The target was the bromodomain of human Bromodomain and WD repeat-containing protein 1. Its site spanned several helical segments and their adjoining loops, mixing small hydrophobic side chains with exposed backbone and charged groups.

Target sequence: WGQKSRDEECDRIISGIDQLLNLDIAAAFAGPVDLCTYPKYCTVVAYPTDLYTIRMRLVNRFYRRLSALVWEVRYIEHNARTFNEPESVIARSAKKITDQLLKFIKNQ

Starting antibody Fv: VH: EVQLVQSGAEVKKPGESLKISCKGSGYTSTKYSAGWVRQMPGKGLEWMGYILLYNSKTRYSEKFKVQVTISADKSISTAYLQWSSLKASDTAMYYCARSDLEIVAPGILNVWGQGTLVTVSS VL: DIVMTQTPLSLSVTPGQPASISCRSSQSVVDDDGYSKLHWYLQKPGQSPQLLIYEVSKRFSGVPDRFSGSGSGTDFTLKISRVEAEDVGVYYCMQDLQNLITFGQGTKVEIK

Modelled complex:
């Protein structure tokens, strides 16, 4: 966990997620995909995740290594690209959110 | 399917308060936004502002920023538009609208309520 | 604020004939990714607005293919290849760049 204590880094990253959740492009990723509307989602996406799930896991200190957090963050974009058309609005938003969060995790 | 159901028409006098509602159905989701659009009699559409239901973050058009309050109760998937003191010039149709974020980006309004007619007269 | 200007404001069309509506923005509506944040809505008489076209040219689900959109930068056009009776209403362009939504004044389309 970087050069700071894990607790300090988790708290910093939680604050970063809360800042992202104030952006409207983040709203699609503020919770799980609605399986009532998209019943085939889990047949295509093997590891569903979202910003609030990641936030809760940071609160609970679920990630033992920073690389595990980074891996799950990348899955927001991966899942959106898997389920949606390549240049869809949702896939483009997923890339923006993932890029911003990864920059924040790397303290940029 | 996803629907927005607004509260019924209102007839009010100047100086009275009012709170109108917009309830979403078809999902048990707090990740929706809700926006408000005014249409004065015989006029076009005017964007007023929006709220993110999951954290109650609001953003207002500068024109409406001090005139109205936008709020939400995420436990019942409901957004509100509120006036503390109505004026005759507030007479209009008020629509709520949102983006279905599984299909379109925020700001692309693909779901609209039926409208609430507010009449303010002496 | 980005001002959206529509021309014409009113249009009378013989059924089966084409119609064209122009929308001009006071400044570019292109986002950081190169996508134009320009959309078209129809409000039929007595109804709520409905989305027709988003991001210039993408038809929303259920919208007939007689509706098409084009344009770039600050100049955009909605075309109806053959106007039908159910196409009557007021058409609005709208931009949502940086979450600051503005609508055009509307174009009323009527049947002669």
């Amino acid at each position: 966990w970087g050069q700071k204590s894990r607790d300090e880094e988790c708290d910093r990253i939680i604050s970063g997620i809360d800042q992202l959740l104030n952006l409207d492009i983040a709203a699609a990723f503020a919770g799980p995909v609605d399986l009532c509307t998209y019943p085939k989602y889990c047949t295509v996406v093997a590891y569903p995740t979202d910003l609030y799930t990641i936030r809760m896991r940071l609160v609970n200190r679920f990630y033992r290594r920073l690389s595990a957090l980074v891996w799950e963050v990348r899955y927001i974009e991966h899942n959106a690209r898997t389920f949606n058309e390549p240049e869809s609005v949702i896939a483009r938003s997923a890339k923006k959110i993932t890029d911003q969060l990864l920059k924040f995790i790397k303290n940029q | 399917e996803v629907q927005l159901v607004q509260s019924g028409a209102e007839v009010k006098k100047p100086g009275e308060s009012l709170k109108i509602s917009c309830k979403g159905s078809g999902y048990t989701s707090t990740k929706y936004s809700a926006g408000w659009v005014r249409q004065m009699p015989g006029k076009g559409l005017e964007w007023m502002g929006y709220i993110l239901l999951y954290n109650s973050k609001t953003r207002y058009s500068e024109k409406f920023k001090v005139q109205v309050t936008i709020s939400a109760d995420k436990s019942i998937s409901t957004a509100y538009l509120q006036w503390s003191s109505l004026k005759a010039s507030d007479t209009a149709m008020y629509y709520c609208a949102r983006s279905d974020l599984e299909i379109v980006a925020p700001g692309i309004l693909n779901v609209w309520g039926q409208g609430t007619l507010v009449t303010v007269s002496s | 604020d980005i001002v959206m200007t529509q021309t014409p404001l009113s249009l009378s069309v013989t059924p089966g004939q084409p119609a064209s509506i122009s929308c001009r923005s006071s400044q570019s509506v292109v986002d950081d990714d190169g996508y134009s944040k320009l959309h078209w809505y129809l409000q039929k008489p007595g109804q709520s607005p409905q989305l027709l076209i988003y991001e210039v040219s993408k038809r929303f689900s259920g919208v007939p293919d007689r509706f098409s959109g084009s344009g770039s930068g600050t100049d955009f056009t909605l075309k109806i290849s053959r106007v039908e009776a159910e196409d009557v209403g007021v058409y609005y362009c709208m931009q949502d760049l940086q979450n600051l939504i503005t609508f055009g004044q509307g174009t009323k389309v009527e049947i002669k």

All structures and binding outcomes described here came from computation, not from experiment. Numbering is sequential along each chain. Binder residues are marked VH or VL, and unmarked residues belong to the target.

In the starting model, VH Lys31 hydrogen-bonded to the backbone of Ala28 and Pro32, CDR-H2 lay around Leu21 and Asn22, and CDR-H3 reached from Asp24 to Tyr38 and Val89. VL Asp33 and VL Glu55 formed salt bridges with Lys96 and Arg92, respectively. Each variant was built on and compared with the reference, the best design up to that point.

VH Ile103Ala was predicted to stabilize the complex and became the reference. This CDR-H3 isoleucine had only grazed Tyr38, and alanine made no lasting contact. Shedding poorly used bulk may have eased the loop's fit, though no new interaction explained the gain.

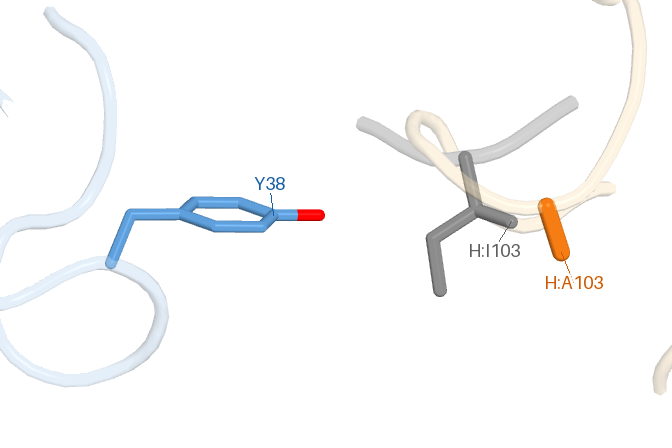
VH Ile103Ala beside Tyr38, with the old side chain gray, the new one orange and the target blue. In every panel, a dashed line is a polar contact in that particular model; the text counts only contacts that most of the models share.

VH Glu102Gln with VH Leu109Phe, both in CDR-H3, left predicted affinity about the same and was not kept. Glutamine added Val33 to the existing Tyr38 contact, while VH position 109 stayed off the target. New hydrogen bonds to Asp24, Asp34 and Thr37 may have been offset by CDR-H2 losses at Leu21 and Asn22.

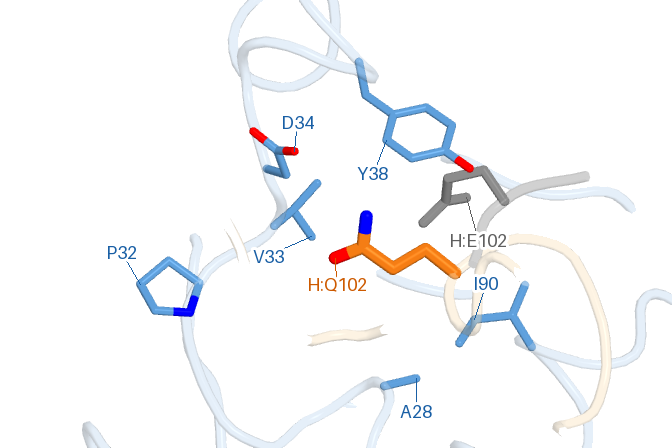
VH Glu102Gln near Val33, Asp34 and Tyr38, with the old binder overlaid on the new pose.

VH Ala103Ser had no clear predicted effect, so alanine stayed. Neither small residue engaged the target steadily, leaving the added hydroxyl without a partner there.

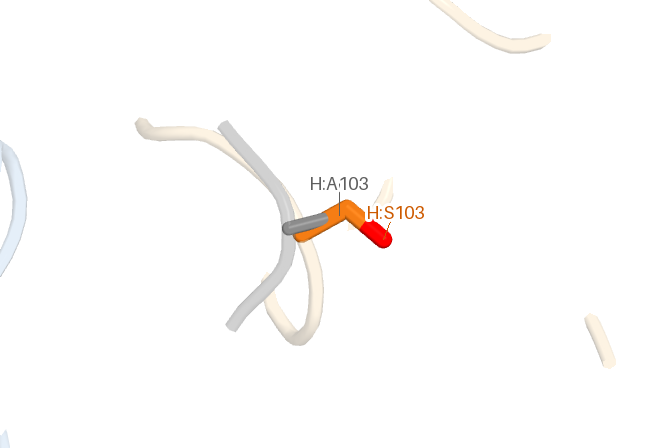
VH Ala103Ser, with no target residue near enough to show.

Combining VH Glu102Gln, VH Val104Leu, VL Ser36Asn and VL Ile101Leu was expected neither to help nor to hurt, and the reference held. Glutamine gained Val33 and a hydrogen bond to the Asp34 backbone, but CDR-H2 lost contacts with Leu21 and Asn22. VH Leu104 skimmed Val89 as valine had, and neither VL position engaged the target.

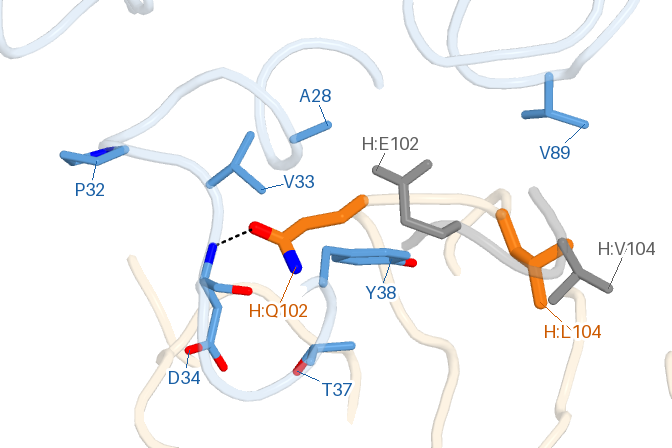
VH Glu102Gln and VH Val104Leu near Asp34, Tyr38 and Val89, with the old binder overlaid on the new pose.

VH Tyr54Leu was predicted to destabilize the complex and was dropped. The CDR-H2 tyrosine had hydrogen-bonded to the Leu21 backbone and rested against Leu21, Ala27, Ala30 and Tyr52. Leucine, shorter and lacking a hydroxyl, kept only the last two, a plausible cost in this background.

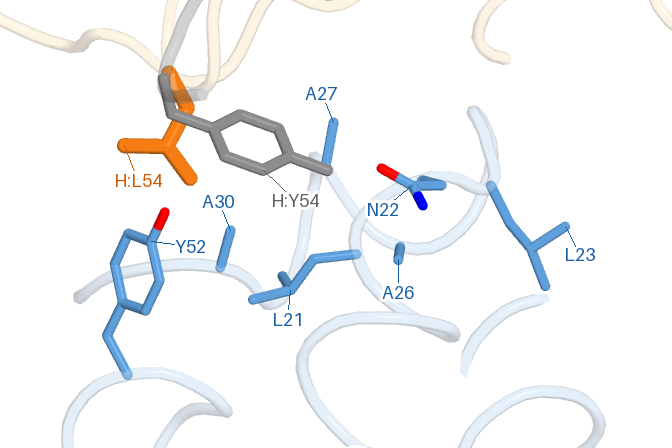
VH Tyr54Leu among Leu21, Ala27, Ala30 and Tyr52.

With VH Glu102Ile, VH Ala103Val, VH Val104Leu and VL Asp96Asn, predicted affinity was essentially unchanged, as was the reference. Isoleucine extended the packing from Tyr38 to Val33 and Phe83, and its backbone bonded to Asn84. The other new residues made glancing contact at most. Losses elsewhere at Leu21, Ile25 and Val89 may have cancelled the extra hydrophobic contact.

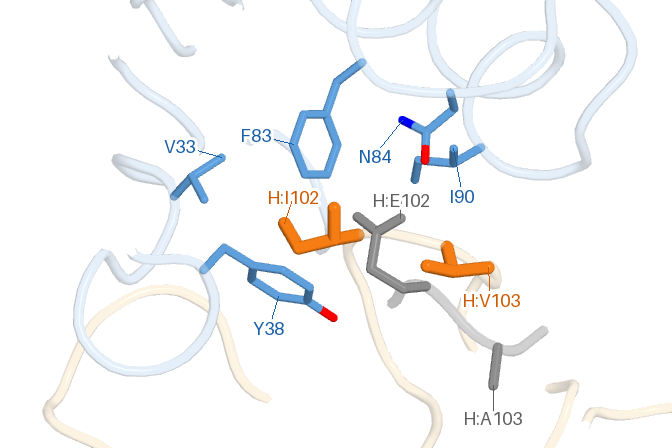
VH Glu102Ile and VH Ala103Val near Val33, Tyr38, Phe83 and Asn84.

VH Glu102Gln alone was expected to reduce affinity and was set aside. Both side chains lay against Tyr38, so removing the charge bought no new partner here. VH Asn55 lost its bond to the Leu21 backbone, but neutral variants had lost it too, leaving the decline unexplained.

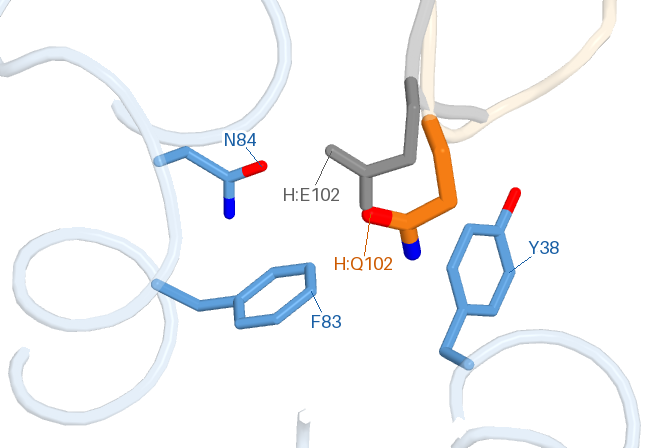
VH Glu102Gln beside Tyr38, Phe83 and Asn84.

For VH Asn55Arg, the predicted effect was negative, and asparagine was retained. It had hydrogen-bonded from CDR-H2 to Asn22 and the Leu21 backbone. Arginine kept the Asn22 bond and formed a salt bridge with Asp18, but the pose shifted and packing at Asn22, Ile25 and Ala27 was lost. Accommodating the longer side chain apparently cost more than the charge pair returned.

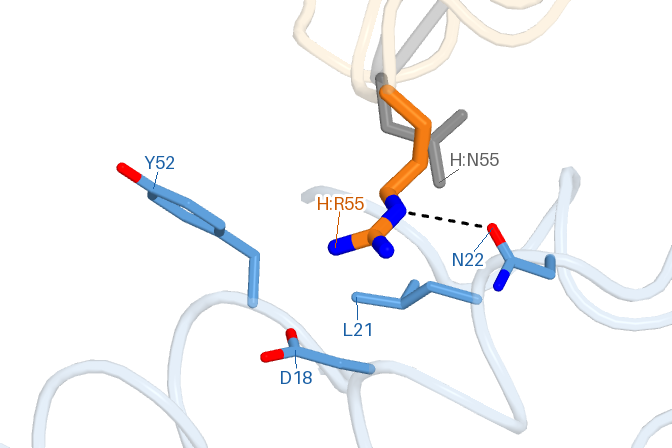
VH Asn55Arg near Asp18, Leu21 and Asn22.

Pairing VH Ala103Ser with VL Ile101Leu made little predicted difference and was not carried forward. This time serine hydrogen-bonded to Tyr38 through both side chain and backbone, while the CDR-L3 leucine made no steady contact. Interactions lost at Leu21, Asn22 and Ile25 may have balanced those gains.

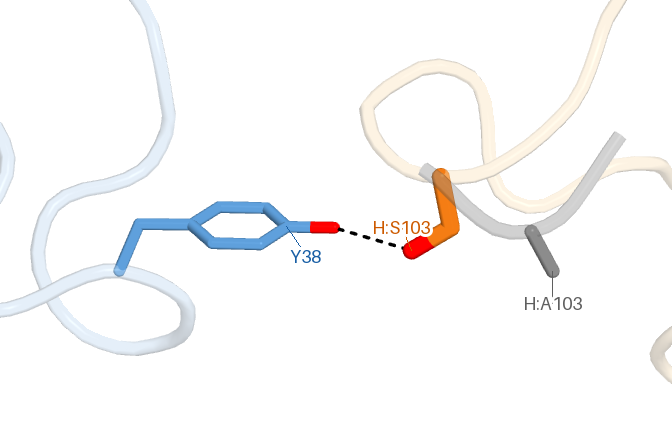
VH Ala103Ser beside Tyr38.

VH Ser33Thr, VH Ala34Ile, VH Tyr54Leu and VL Leu100Thr together were expected to hurt, so the reference stood. Only VH position 54 contacted the target, and leucine reduced the tyrosine's broad footprint to Ala27 alone. Neighboring VH Asn55 also lost both hydrogen bonds. A loosened CDR-H2 was a likely cause, although the other mutations could have contributed indirectly.

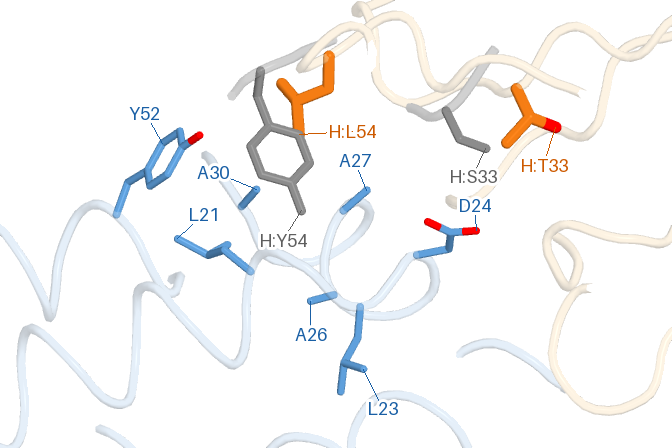
VH Tyr54Leu and VH Ser33Thr near Leu21, Asp24, Ala27 and Tyr52.

VL Glu55Met was predicted to destabilize the complex severely and was rejected. The CDR-L2 glutamate had formed a salt bridge with Arg92, which neutral methionine could not supply, and the variant could not be placed reliably on the target. Because VL Lys37 and VL Lys58 also lay near Arg92, the acid may have been tempering a cluster of positive charges.

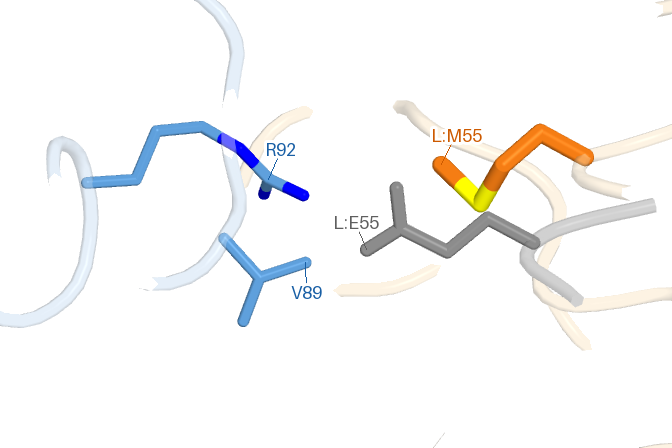
VL Glu55Met with Val89 and Arg92.

With VH Lys31Gly, VH Lys57Leu, VH Glu102Ile and VH Pro106Tyr, predicted affinity decreased, and none was kept. Glycine gave up the CDR-H1 lysine's hydrogen bonds to the backbone of Ala28, Gly31 and Pro32, and tyrosine lost the proline's contact with Ile25. Leucine still touched Asn22, and isoleucine again added Val33 and Phe83. Contacts from VL to Lys96 also fell away, so no single mutation could be blamed.

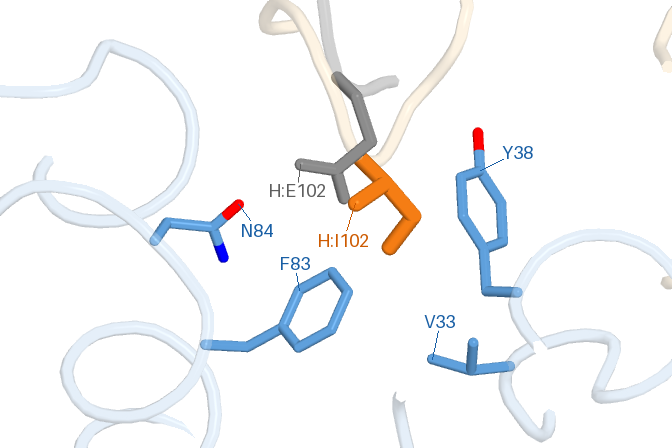
VH Glu102Ile among Val33, Tyr38, Phe83 and Asn84.

On its own, VH Pro106Tyr probably lowered predicted affinity, and proline stayed. Tyrosine kept the contact with Asp24 but again missed Ile25. Proline's compact, rigid ring may have suited this part of CDR-H3 better.

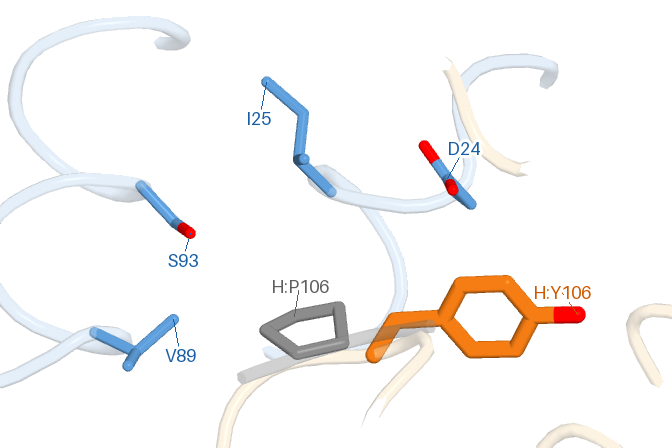
VH Pro106Tyr near Asp24, Ile25 and Val89.

VH Lys57Leu by itself was expected to reduce affinity sharply and was discarded. The CDR-H2 lysine had rested against Asn22, whereas leucine met Ala27 and Ala30 in a different binding pose. A hydrophobic residue may have favored that nonpolar patch, but the same leucine had stayed at Asn22 in the earlier combination, so the rearrangement seemed to depend on context.

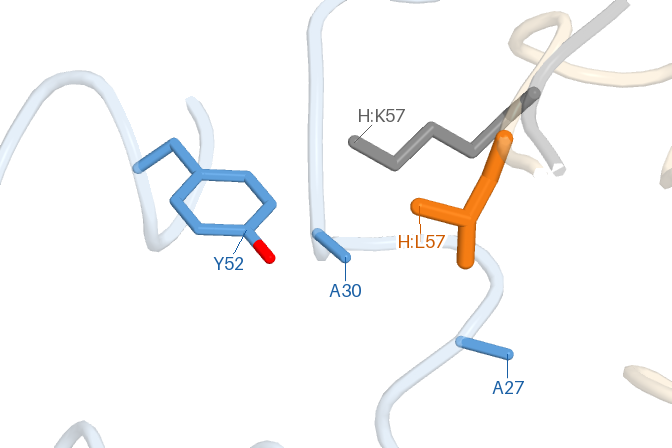
VH Lys57Leu near Ala27, Ala30 and Tyr52, with the old binder overlaid on the new pose.

For VH Tyr54Leu, VH Glu102Gln, VH Ala103Ser and VH Val104Leu together, the predicted effect was positive, and this variant became the reference. VH Leu54 kept only Ala27, while VH Gln102 held Tyr38 and bonded to the Asp34 backbone. The new serine and its neighboring leucine made only light contact. CDR-H2 gave up interactions at Leu21 and Asn22, but engaged Asp24 through a hydrogen bond from VH Tyr50 and a salt bridge from VH Arg59. VH Asp100 also bonded to Tyr38.

Singly, the first two mutations had been predicted to hurt and the third to be neutral, while the fourth was never tried alone. The benefit therefore belonged to the set, perhaps because the two loops settled together in a way that better paired the charge of Asp24.

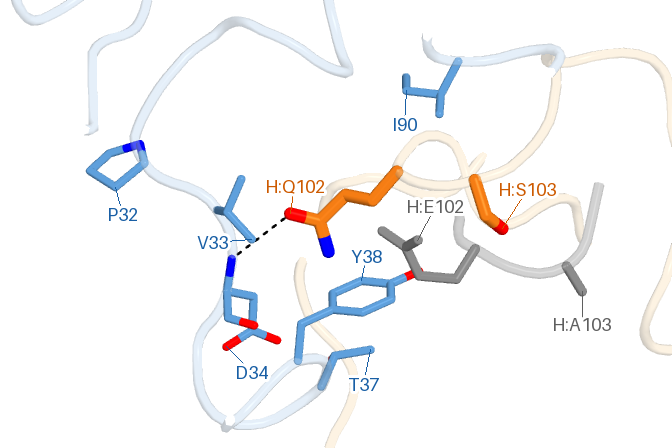
VH Glu102Gln and VH Ala103Ser near Asp34, Tyr38 and Ile90, with the old binder overlaid on the new pose.

VH Asn55Met with VL Asp32Trp, VL Asp33Gln and VL Tyr35Arg brought a large decrease in predicted affinity and was not adopted. The asparagine had merely brushed Leu21, but the CDR-L1 residues had been well engaged. Both aspartates paired with Lys96, VL Asp33 also paired with Arg92, and the tyrosine bonded to Glu87 while lying against Arg92. No dependable pose emerged afterward. Removing two acids and adding a positive charge beside a basic patch was the likeliest cause.

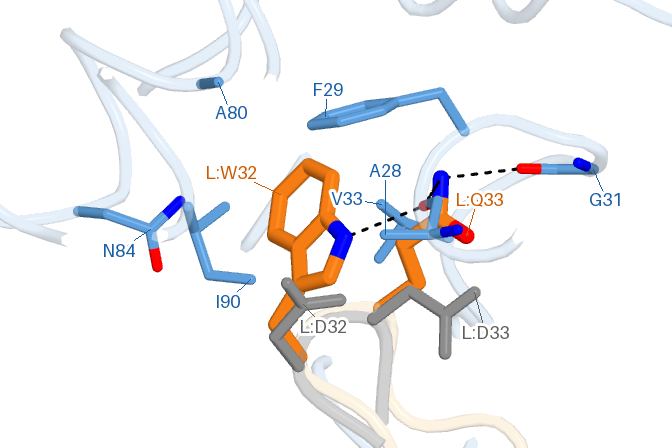
VL Asp32Trp and VL Asp33Gln near Phe29, Val33 and Asn84, with the old binder overlaid on the new pose.

VH Ala34Ile plus VH Leu109Phe was expected to enhance affinity and became the reference. Neither position, in CDR-H1 and CDR-H3 respectively, touched the target steadily before or after, so contacts did not explain the result. The larger hydrophobic side chains may have supported the loops from within the Fv. Each had appeared in an earlier combination that brought no gain, and neither was tested alone.

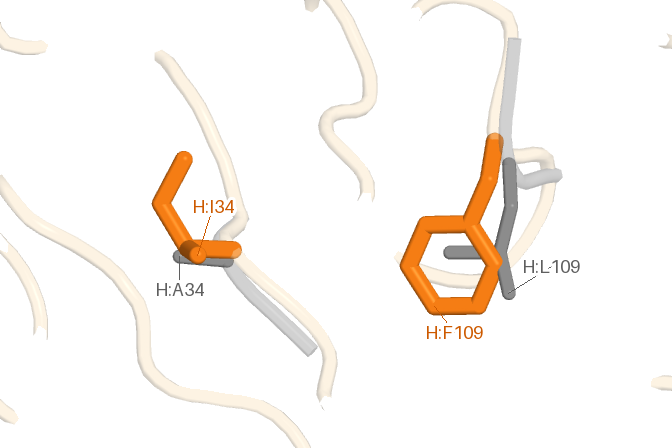
VH Ala34Ile and VH Leu109Phe, with no target residue near enough to show.

VL Asp31Trp was predicted to destabilize the complex, so aspartate remained. Its salt bridge with Lys96 gave way to simple packing, and nearby VL Asp33 lost its own bridge to that lysine. An aromatic surface seemed a poor substitute for complementary charge in CDR-L1.

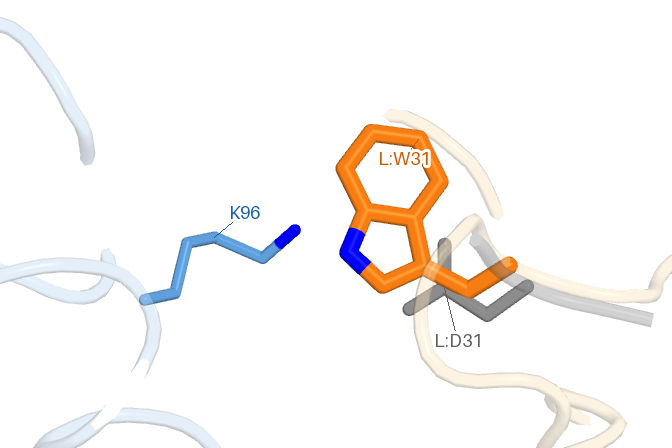
VL Asp31Trp beside Lys96.

The best design overall carried six mutations, all in VH: Ala34Ile, Tyr54Leu, Glu102Gln, Ile103Ser (by way of alanine), Val104Leu and Leu109Phe. It was predicted to bind far better than the start, with a confidently modelled interface.

Final sequence: VH: EVQLVQSGAEVKKPGESLKISCKGSGYTSTKYSIGWVRQMPGKGLEWMGYILLLNSKTRYSEKFKVQVTISADKSISTAYLQWSSLKASDTAMYYCARSDLQSLAPGIFNVWGQGTLVTVSS VL: DIVMTQTPLSLSVTPGQPASISCRSSQSVVDDDGYSKLHWYLQKPGQSPQLLIYEVSKRFSGVPDRFSGSGSGTDFTLKISRVEAEDVGVYYCMQDLQNLITFGQGTKVEIK

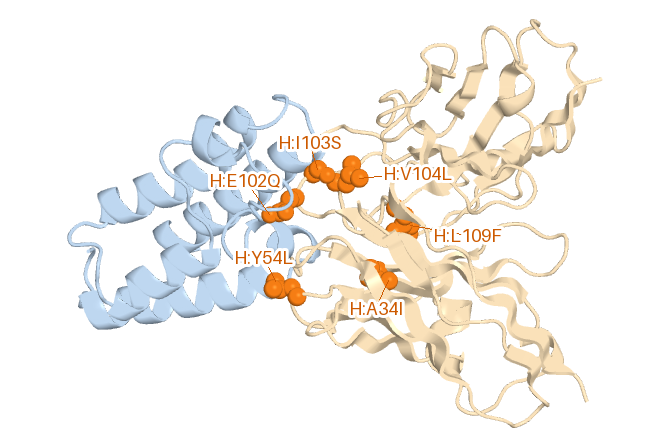
The final complex, with the target pale blue, the binder pale orange and side chains changed from the start as orange spheres.

Taken together, the predictions favored an acidic VL surface facing Arg92 and Lys96. Aspartates at VL positions 31 to 33 and VL Glu55 supplied the salt bridges, with VL Tyr35 bonding to Glu87. Asp24 called for the opposite chemistry, met by basic VH Lys57 and VH Arg59, the hydroxyl of VH Tyr50 and compact packing from VH Pro106. Along the stretch from Ala28 to Tyr38, the favored design offered hydrogen-bonding side chains, VH Lys31 and VH Gln102 for the backbone and VH Asp100 for Tyr38, while VH Leu54 and VH Leu101 covered Ala27 and Ala28. Away from the contacts, larger hydrophobic residues at VH positions 34 and 109 were favored as a pair.

The predictions argued against replacing those VL acids or VH Lys57 with hydrophobic residues, against arginine at VH position 55, and probably against tyrosine at VH position 106. They favored VH Leu54 and VH Gln102 only when introduced together with VH Ser103 and VH Leu104, making these four best treated as a unit.